Side-chain changes in a minibinder against a Dyadobacter RimI-like enzyme

The starting design was a 63-residue minibinder that laid two helices against a ribosomal protein S18 acetylase RimI-like enzyme from Dyadobacter. All structures and binding changes described here came from a computational model that scored predicted interfaces, and none was measured.

Target sequence: MNEPIKLIIAGSEAHFEDGKKLFREYAASLPIDLAFQRFEEELDTVREQYGPPSGGLMLAYAGERAVGCAGVRSKGAGIAELKRMYVQPDFRGHKLGKLLLEQSVAIAKDLGYEKLRLDTLASMTGARRLYESFGFEVIPAYYVNPHADAIYMEKVLSDSV

Starting binder sequence: MSPKERRQLKDLQEIIKYLRATAEEMAEVARNDGGSEEGQRELRRLGRRFRLRFMIYFAIAAQ

Predicted complex (target, then binder):
């Protein structure tokens, strides 16, 4: 039985608690160890980083169950960062990930950012192809990352409709 | 009012603050720069920002 998926932009305390839960699932799903102090700090400030006025958090719901997310936060100087793109295994398909990315790009544009950046692992070829299809291009590293195979990508956000 | 209802009201009041601020910014641009291409581009951007914030308002209100 397929439940209809509803996409929303987080605004309530309950929405952000659901987002934190998905952020923890995302972290647990990675083959790499995250810097727990910074990740735990991020979890404590999810609403501040990914909420109004400067951020946005897309959530996907199947009924009342949050099953996917993608976060947009400020990096300063007109640049936003896309973080924590995650879909629960049972809901994985090319459509939900693509929808979350599409809406995250729209959020960054609507908030007035000039560029949207992300980092990913070179070994995640499916995710990389998806980002490339949205006009993201590989750029030089812009922060210290302990994983040697990390790649960094950027999309210039245009004013065109 | 219940604690849940109080939190919802607080969330609505906060997003309404940002909706109001966006509308005021739109009015300022329209008054001062609305006849230029740059002003019209800014008004379209602010309109999209207003829509984004209204979508957040709706998500809170529909709970």
């Amino acid at each position: 039985m397929n439940e209809p998926i509803k996409l929303i932009i987080a605004g309530s305390e309950a929405h952000f608690e659901d987002g934190k839960k998905l952020f923890r699932e995302y972290a647990a799903s990675l083959p790499i160890d995250l810097a727990f102090q910074r990740f735990e700090e991020e979890l404590d400030t999810v609403r501040e980083q990914y909420g109004p006025p400067s951020g946005g958090l897309m959530l996907a719901y199947a009924g009342e169950r949050a099953v996917g997310c993608a976060g947009v936060r400020s990096k300063g100087a007109g640049i936003a960062e896309l973080k924590r793109m995650y879909v629960q295994p049972d809901f994985r398909g090319h459509k939900l990930g693509k929808l979350l990315l599409e809406q995250s790009v729209a959020i960054a544009k609507d908030l007035g950012y000039e560029k949207l950046r992300l980092d990913t692992l070179a070994s995640m070829t499916g995710a990389r192809r998806l980002y490339e299809s949205f006009g993201f291009e590989v750029i030089p590293a812009y922060y210290v990352n302990p994983h040697a195979d990390a790649i960094y990508m950027e999309k210039v956000l245009s004013d065109s409709v | 009012m219940s604690p849940k209802e109080r939190r919802q009201l607080k969330d609505l009041q906060e997003i309404i603050k940002y909706l109001r601020a966006t509308a005021e910014e739109m009015a300022e641009v329209a008054r001062n720069d609305g006849g230029s291409e740059e002003g019209q581009r800014e008004l379209r951007r602010l309109g999209r920002r207003f829509r984004l914030r209204f979508m957040i308002y709706f998500a809170i209100a529909a709970q």

On the binder's first helix, D11 met target S12, E13 and R47, while Y18 rested on target P52 and P53. On the second helix, R45, R48 and R49 lay along target D110 to G112, and R53 hydrogen-bonded to the backbone of target P53. Binder L52, M55, I56 and A59 covered the target strand carrying I8 and I9. Beyond them, binder I60 lay against target G11 and S12, and the terminal Q63 reached target S12 and H15. Every mutation was made in the binder, and each mutant was compared with the parent, meaning the best design up to that point.

1. L52->V was predicted to destabilize the complex greatly. The leucine on the second helix had fitted among target I9, D110 and L111, and the mutant could not be placed with confidence. Valine is shorter and branches closer to the backbone, so it may have supplied too little packing in this parent. The starting design was kept.

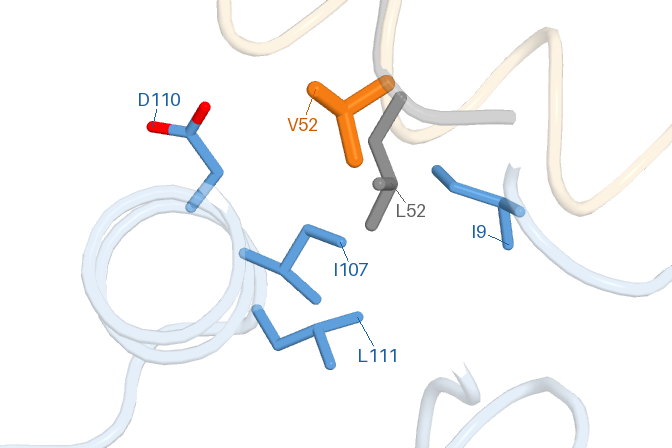
Binder L52->V, with the old side chain in gray, the new one in orange, and target I9, I107, D110 and L111 in blue. These views use one predicted model apiece and draw its polar contacts as dashes; the description keeps to bonds found in a majority of the models.

2. M55->Y scored far below the parent. Methionine had lain against target I9, and no reliable arrangement emerged with tyrosine. A flexible, nonpolar chain can mould itself around a branched neighbour such as isoleucine, which a rigid ring with a polar tip probably could not do here.

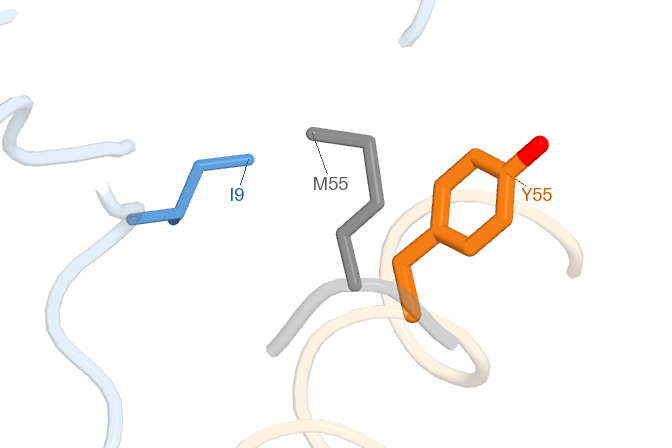
Binder M55->Y beside target I9.

3. With I56->M, the modelled interface deteriorated sharply. Binder I56 had also pressed on target I9, and the mutant's position on the target was uncertain. Since methionine is nonpolar too, the result suggested that shape mattered at this site as well as hydrophobicity.

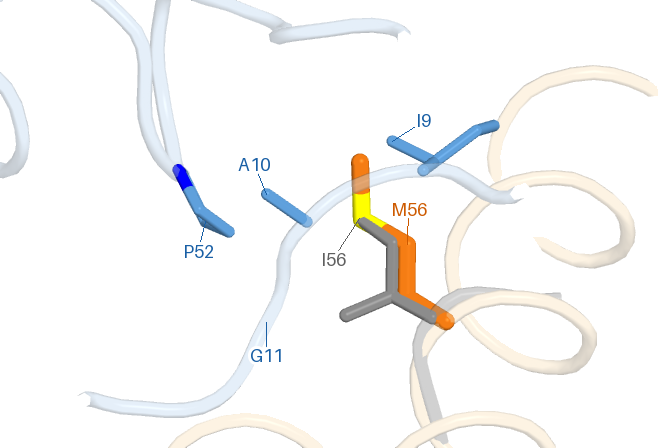
Binder I56->M, laid onto the parent's pose, with target I9, A10, G11 and P52.

4. A59->F was predicted to bind much worse. Alanine, late in the second helix, had touched target I8, whereas the mutant had no dependable binding geometry. Contact through so small a residue implies a close approach of helix to strand, which probably left no room for a phenyl ring.

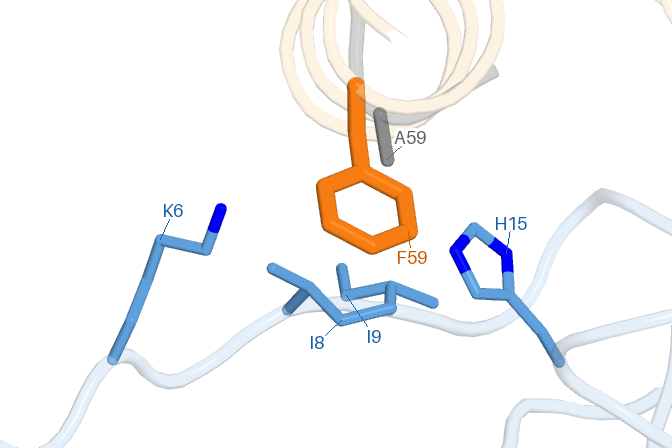
Binder A59->F, superimposed on the parent's pose, with target K6, I8, I9 and H15.

5. Y18->V made the design far less likely to bind, by the model. The tyrosine on the first helix had covered target P52 and P53, and without it the model did not settle on a placement. Aromatic faces pack well against proline rings, and valine probably offered too little surface to span the pair.

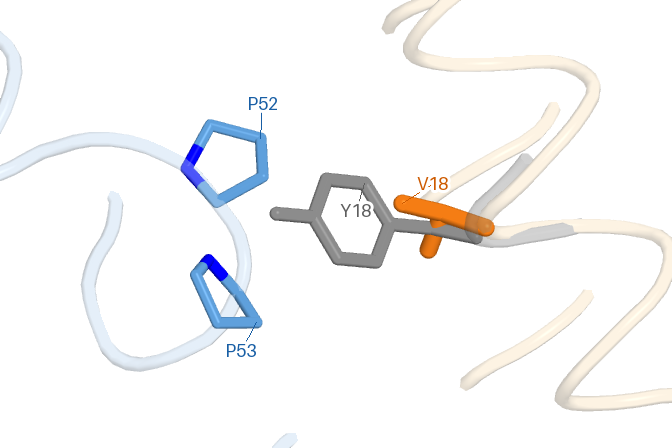
Binder Y18->V, laid onto the parent's pose, with target P52 and P53.

6. Y18->H scored below the parent. Histidine kept a flat ring where tyrosine had met the two target prolines, but a smaller and more polar one. That partial resemblance may explain why the loss was milder than with valine, although this complex was also too uncertain for its contacts to be read.

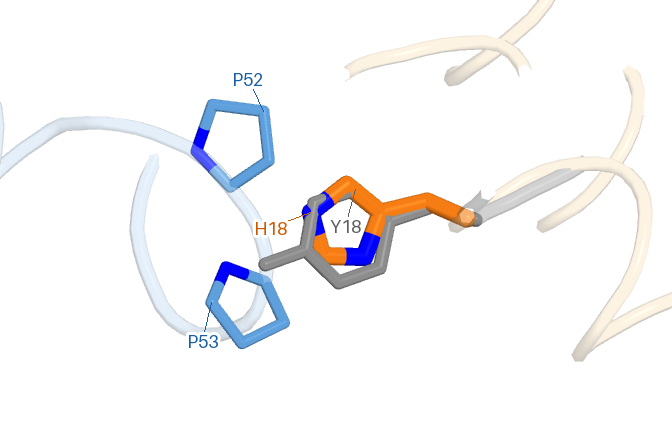
Binder Y18->H beside target P52 and P53.

7. I56->L was predicted to destabilize the complex severely. Isoleucine's contact with target I9 gave way to an unresolved interface, even though the two side chains have the same atoms and differ only in branching. Together with the methionine mutant, this pointed to a site sensitive to exact shape.

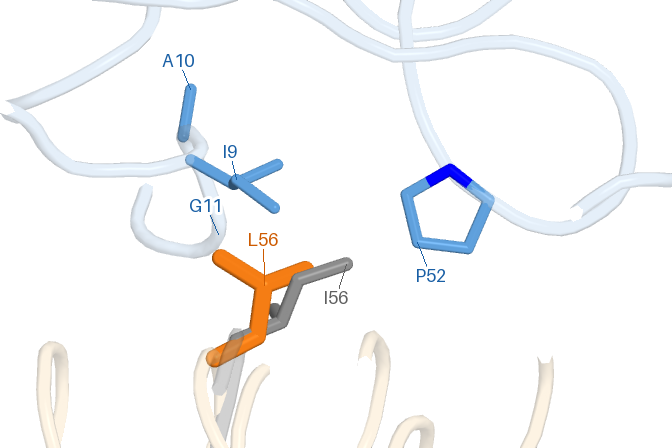
Binder I56->L, overlaid on the parent's pose, with target I9, A10, G11 and P52.

8. R45->D was predicted to bind far worse. Arginine, early in the second helix, had reached target G112, and the mutant yielded no trustworthy pose. Aspartate has much less reach, and it put a negative charge in the vicinity of target D110. Either change could have contributed.

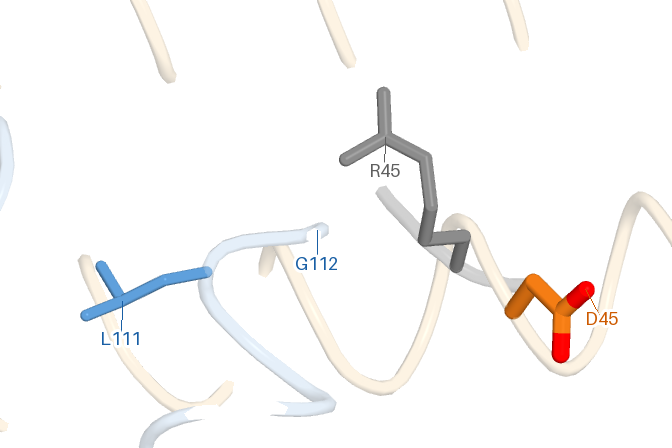
Binder R45->D with target L111 and G112.

9. After D11->E, the modelled interface deteriorated greatly. Aspartate had packed against target S12, hydrogen-bonded to the backbone of E13 and formed a salt bridge with R47. The glutamate mutant kept the charge but could not be docked reliably. Hydrogen bonds demand particular distances and angles, so the extra methylene probably carried the carboxylate out of register.

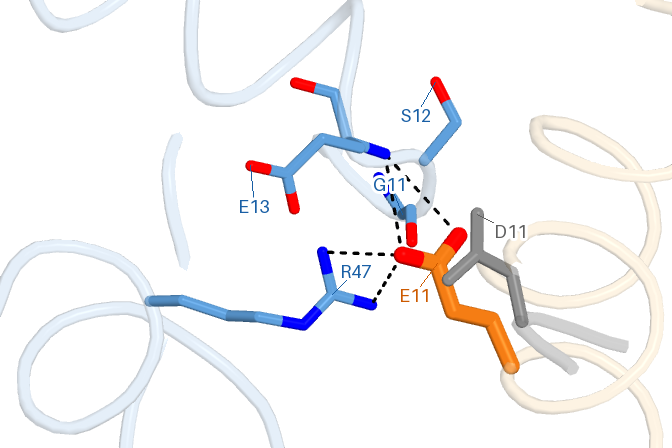
Binder D11->E with target G11, S12, E13 and R47.

10. I15->W left the design less likely to bind, by the model. This first-helix isoleucine had only grazed target P52, and the mutant's placement was doubtful. The bulky indole may have needed more room than lay between the helix and the target. The starting design remained the parent.

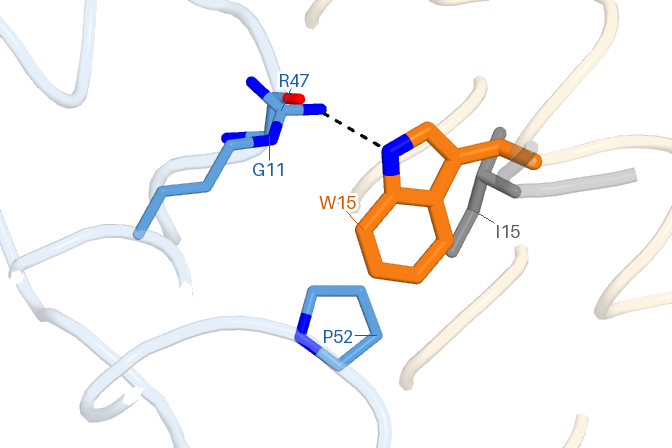
Binder I15->W with target G11, R47 and P52.

11. R7->Q was predicted to bind better. Arginine had made no lasting contact with the target, whereas glutamine settled against target E13. Although arginine might seem the natural partner for a glutamate, the shorter, neutral side chain apparently fitted this part of the first helix better. The mutant became the parent, and Q7 was carried forward.

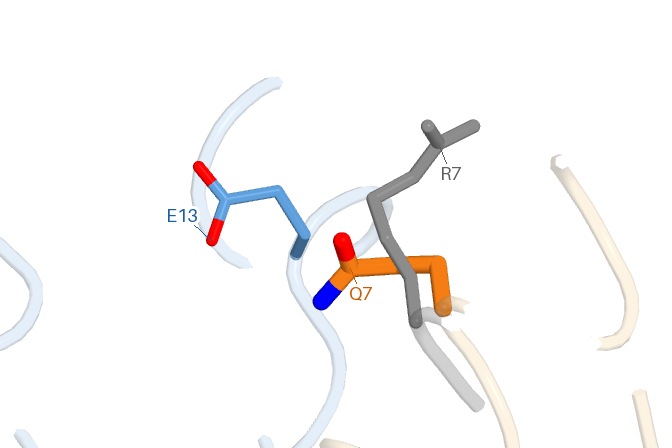
Binder R7->Q beside target E13.

12. R45->Y scored far below the new parent. Here the arginine had only brushed target D110 and G112, yet its replacement left no convincing pose. Such light contacts did not explain so large a loss. Both tyrosine and aspartate removed a positive charge near target D110, which was one possible common cause.

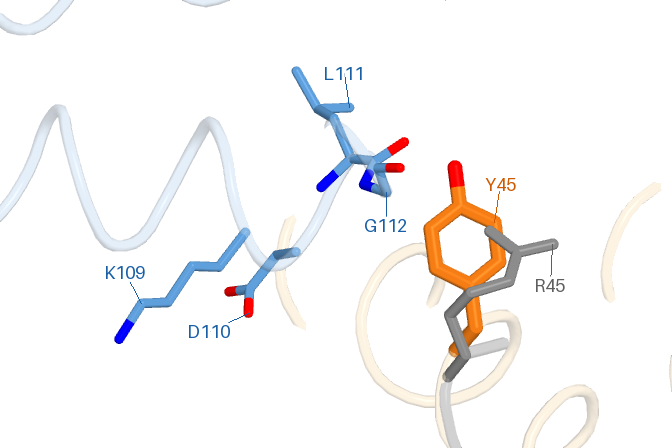
Binder R45->Y, laid onto the parent's pose, with target K109, D110, L111 and G112.

13. R53->Y was predicted to stabilize the complex. Binder R53 had hydrogen-bonded to the backbone of target P53. Tyrosine preserved that bond and added packing against target P52 and L111. It probably suited the site because it combines a hydrogen-bonding group with a ring able to cover nonpolar surface. Y53 joined Q7 in the parent.

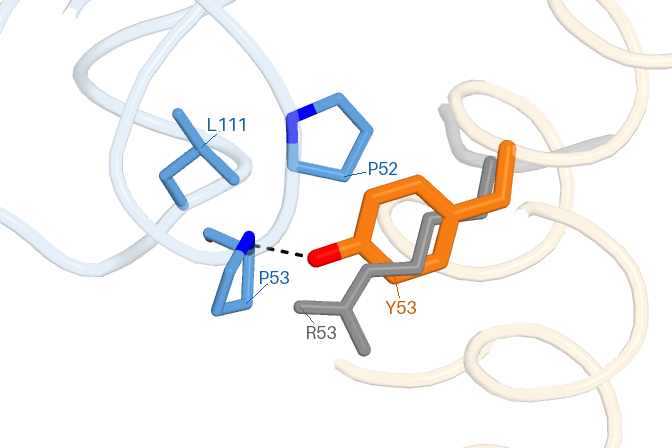
Binder R53->Y with target P52, P53 and L111.

14. I56->F was predicted to bind worse. Phenylalanine retained the contact with target I9 and extended to G51 and P52. Binder I15 also gained a contact with target P52, as did binder Y53 with target P53. However, binder Q7 came away from target E13, and binder D11 lost both its packing against target S12 and its bond to the E13 backbone. The larger ring seemed to shift the binder toward the prolines at the expense of these polar contacts, and I56 was kept.

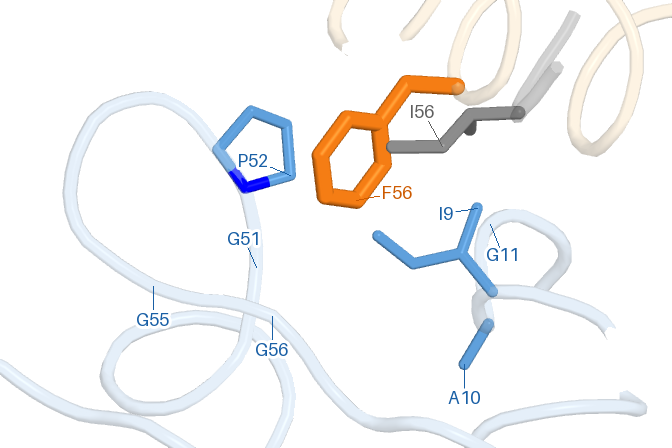
Binder I56->F with nearby target residues, including I9, G51 and P52.

15. With L52->V, now made in the parent carrying R7->Q + R53->Y, the modelled interface improved. Leucine in this parent had touched target I9 and I107, whereas valine sat against I107, D110 and L111. Elsewhere, binder I15 gained packing against target P52, binder Y53 against target P53, and binder M55 against target I107.

The same mutation had scored far below the starting design, so its effect depended on the surrounding sequence. Perhaps the neighbouring Y53 supplied enough packing for a smaller residue to let the helix settle closer, although valine was never tested with only one of the two earlier mutations. V52 was carried forward.

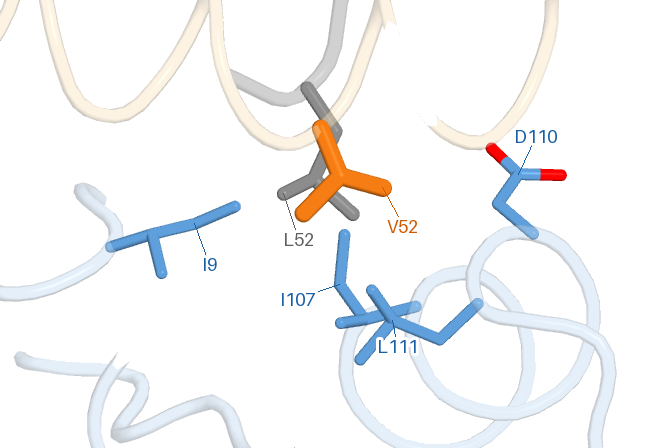
Binder L52->V among target I9, I107, D110 and L111.

16. M55->L scored about level with the parent. Leucine held the contact with target I9 but lacked methionine's contact with I107. This suggested that covering I9 with an aliphatic side chain was the main requirement at the position. The parent kept M55.

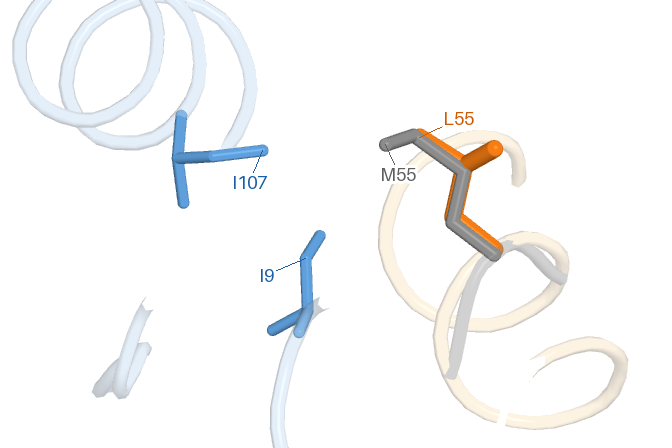
Binder M55->L with target I9 and I107.

17. F58->L left predicted binding essentially unchanged. Neither side chain at this second-helix position engaged the target consistently, which probably explained the tolerance. A salt bridge appeared between binder R48 and target D159 without evident benefit, and F58 was retained.

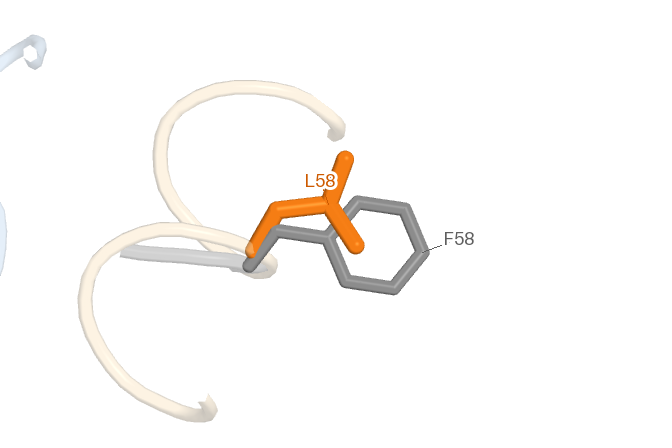
Binder F58->L, with no target residue near enough to be drawn.

18. Q63->N was about as likely to bind as the parent, by the model. Glutamine had hydrogen-bonded to target S12 and H15 and had also leaned on H15. The shorter asparagine kept only the bond to H15, while binder R48 again paired with target D159. The lost contacts may have mattered little at the end of the chain, and the parent stayed as it was.

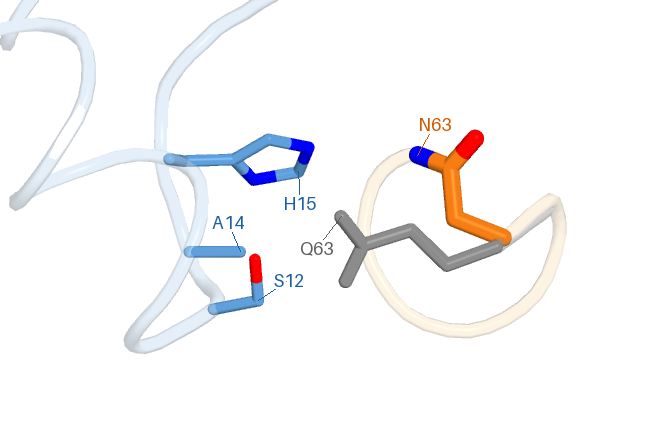
Binder Q63->N with target S12, A14 and H15.

19. R49->L was predicted neither to stabilize nor to destabilize the complex appreciably. A hydrogen bond between the backbones of binder R49 and target D110 gave way to leucine packing against target L111, and the bridge from binder R48 to target D159 appeared once more. The gains and losses may have balanced, and the mutation was not adopted.

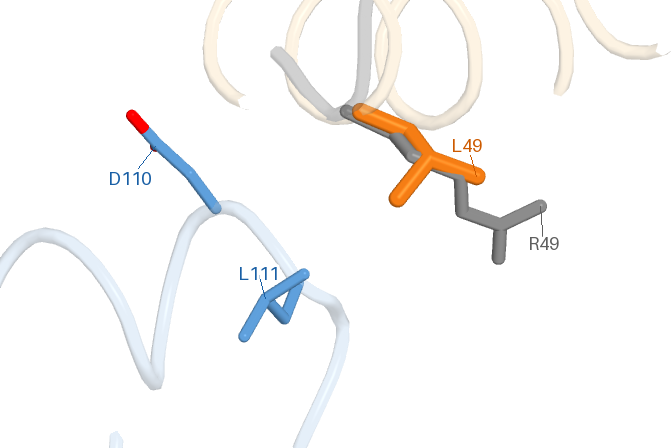
Binder R49->L with target D110 and L111.

The best design was mutant 15, which carried R7->Q + L52->V + R53->Y. It scored far above the starting design, and its interface was predicted with confidence.

Final binder sequence: MSPKERQQLKDLQEIIKYLRATAEEMAEVARNDGGSEEGQRELRRLGRRFRVYFMIYFAIAAQ

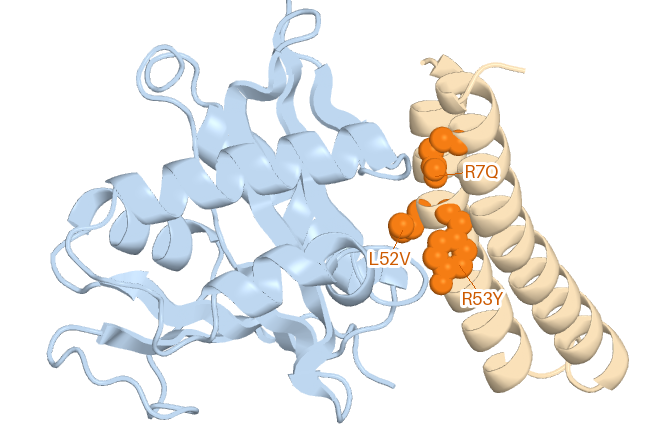
The whole final complex, with the target in pale blue, the binder in pale orange, and the side chains that differ from the start as orange spheres.

Against this target, the predictions favored a closely fitted aliphatic face on the binder's second helix, covering target I8, I9, I107 and L111. Isoleucine at binder position 56 scored above methionine, leucine and phenylalanine. Alanine suited position 59, and methionine or leucine served at 55. Valine was preferred at 52 only with Q7 and Y53 present, and leucine scored far higher without them. Over target P52 and P53, the model favored tyrosines at binder positions 18 and 53, the latter also bonding to the target backbone.

Around this core, the predictions favored the short carboxylate of binder D11 beside target S12, E13 and R47, along with glutamine at binder position 7 and arginine at 45. Salt bridges from binder E14 to target R47 and from binder R51 to target D110 were also present in the final model, though neither was tested. Binder positions 49, 58 and 63 each tolerated the replacement tried. The changes to avoid, by the model, were bulky rings at binder positions 15, 55, 56 and 59, a smaller residue at 18, a longer acid at 11, and aspartate or tyrosine at 45.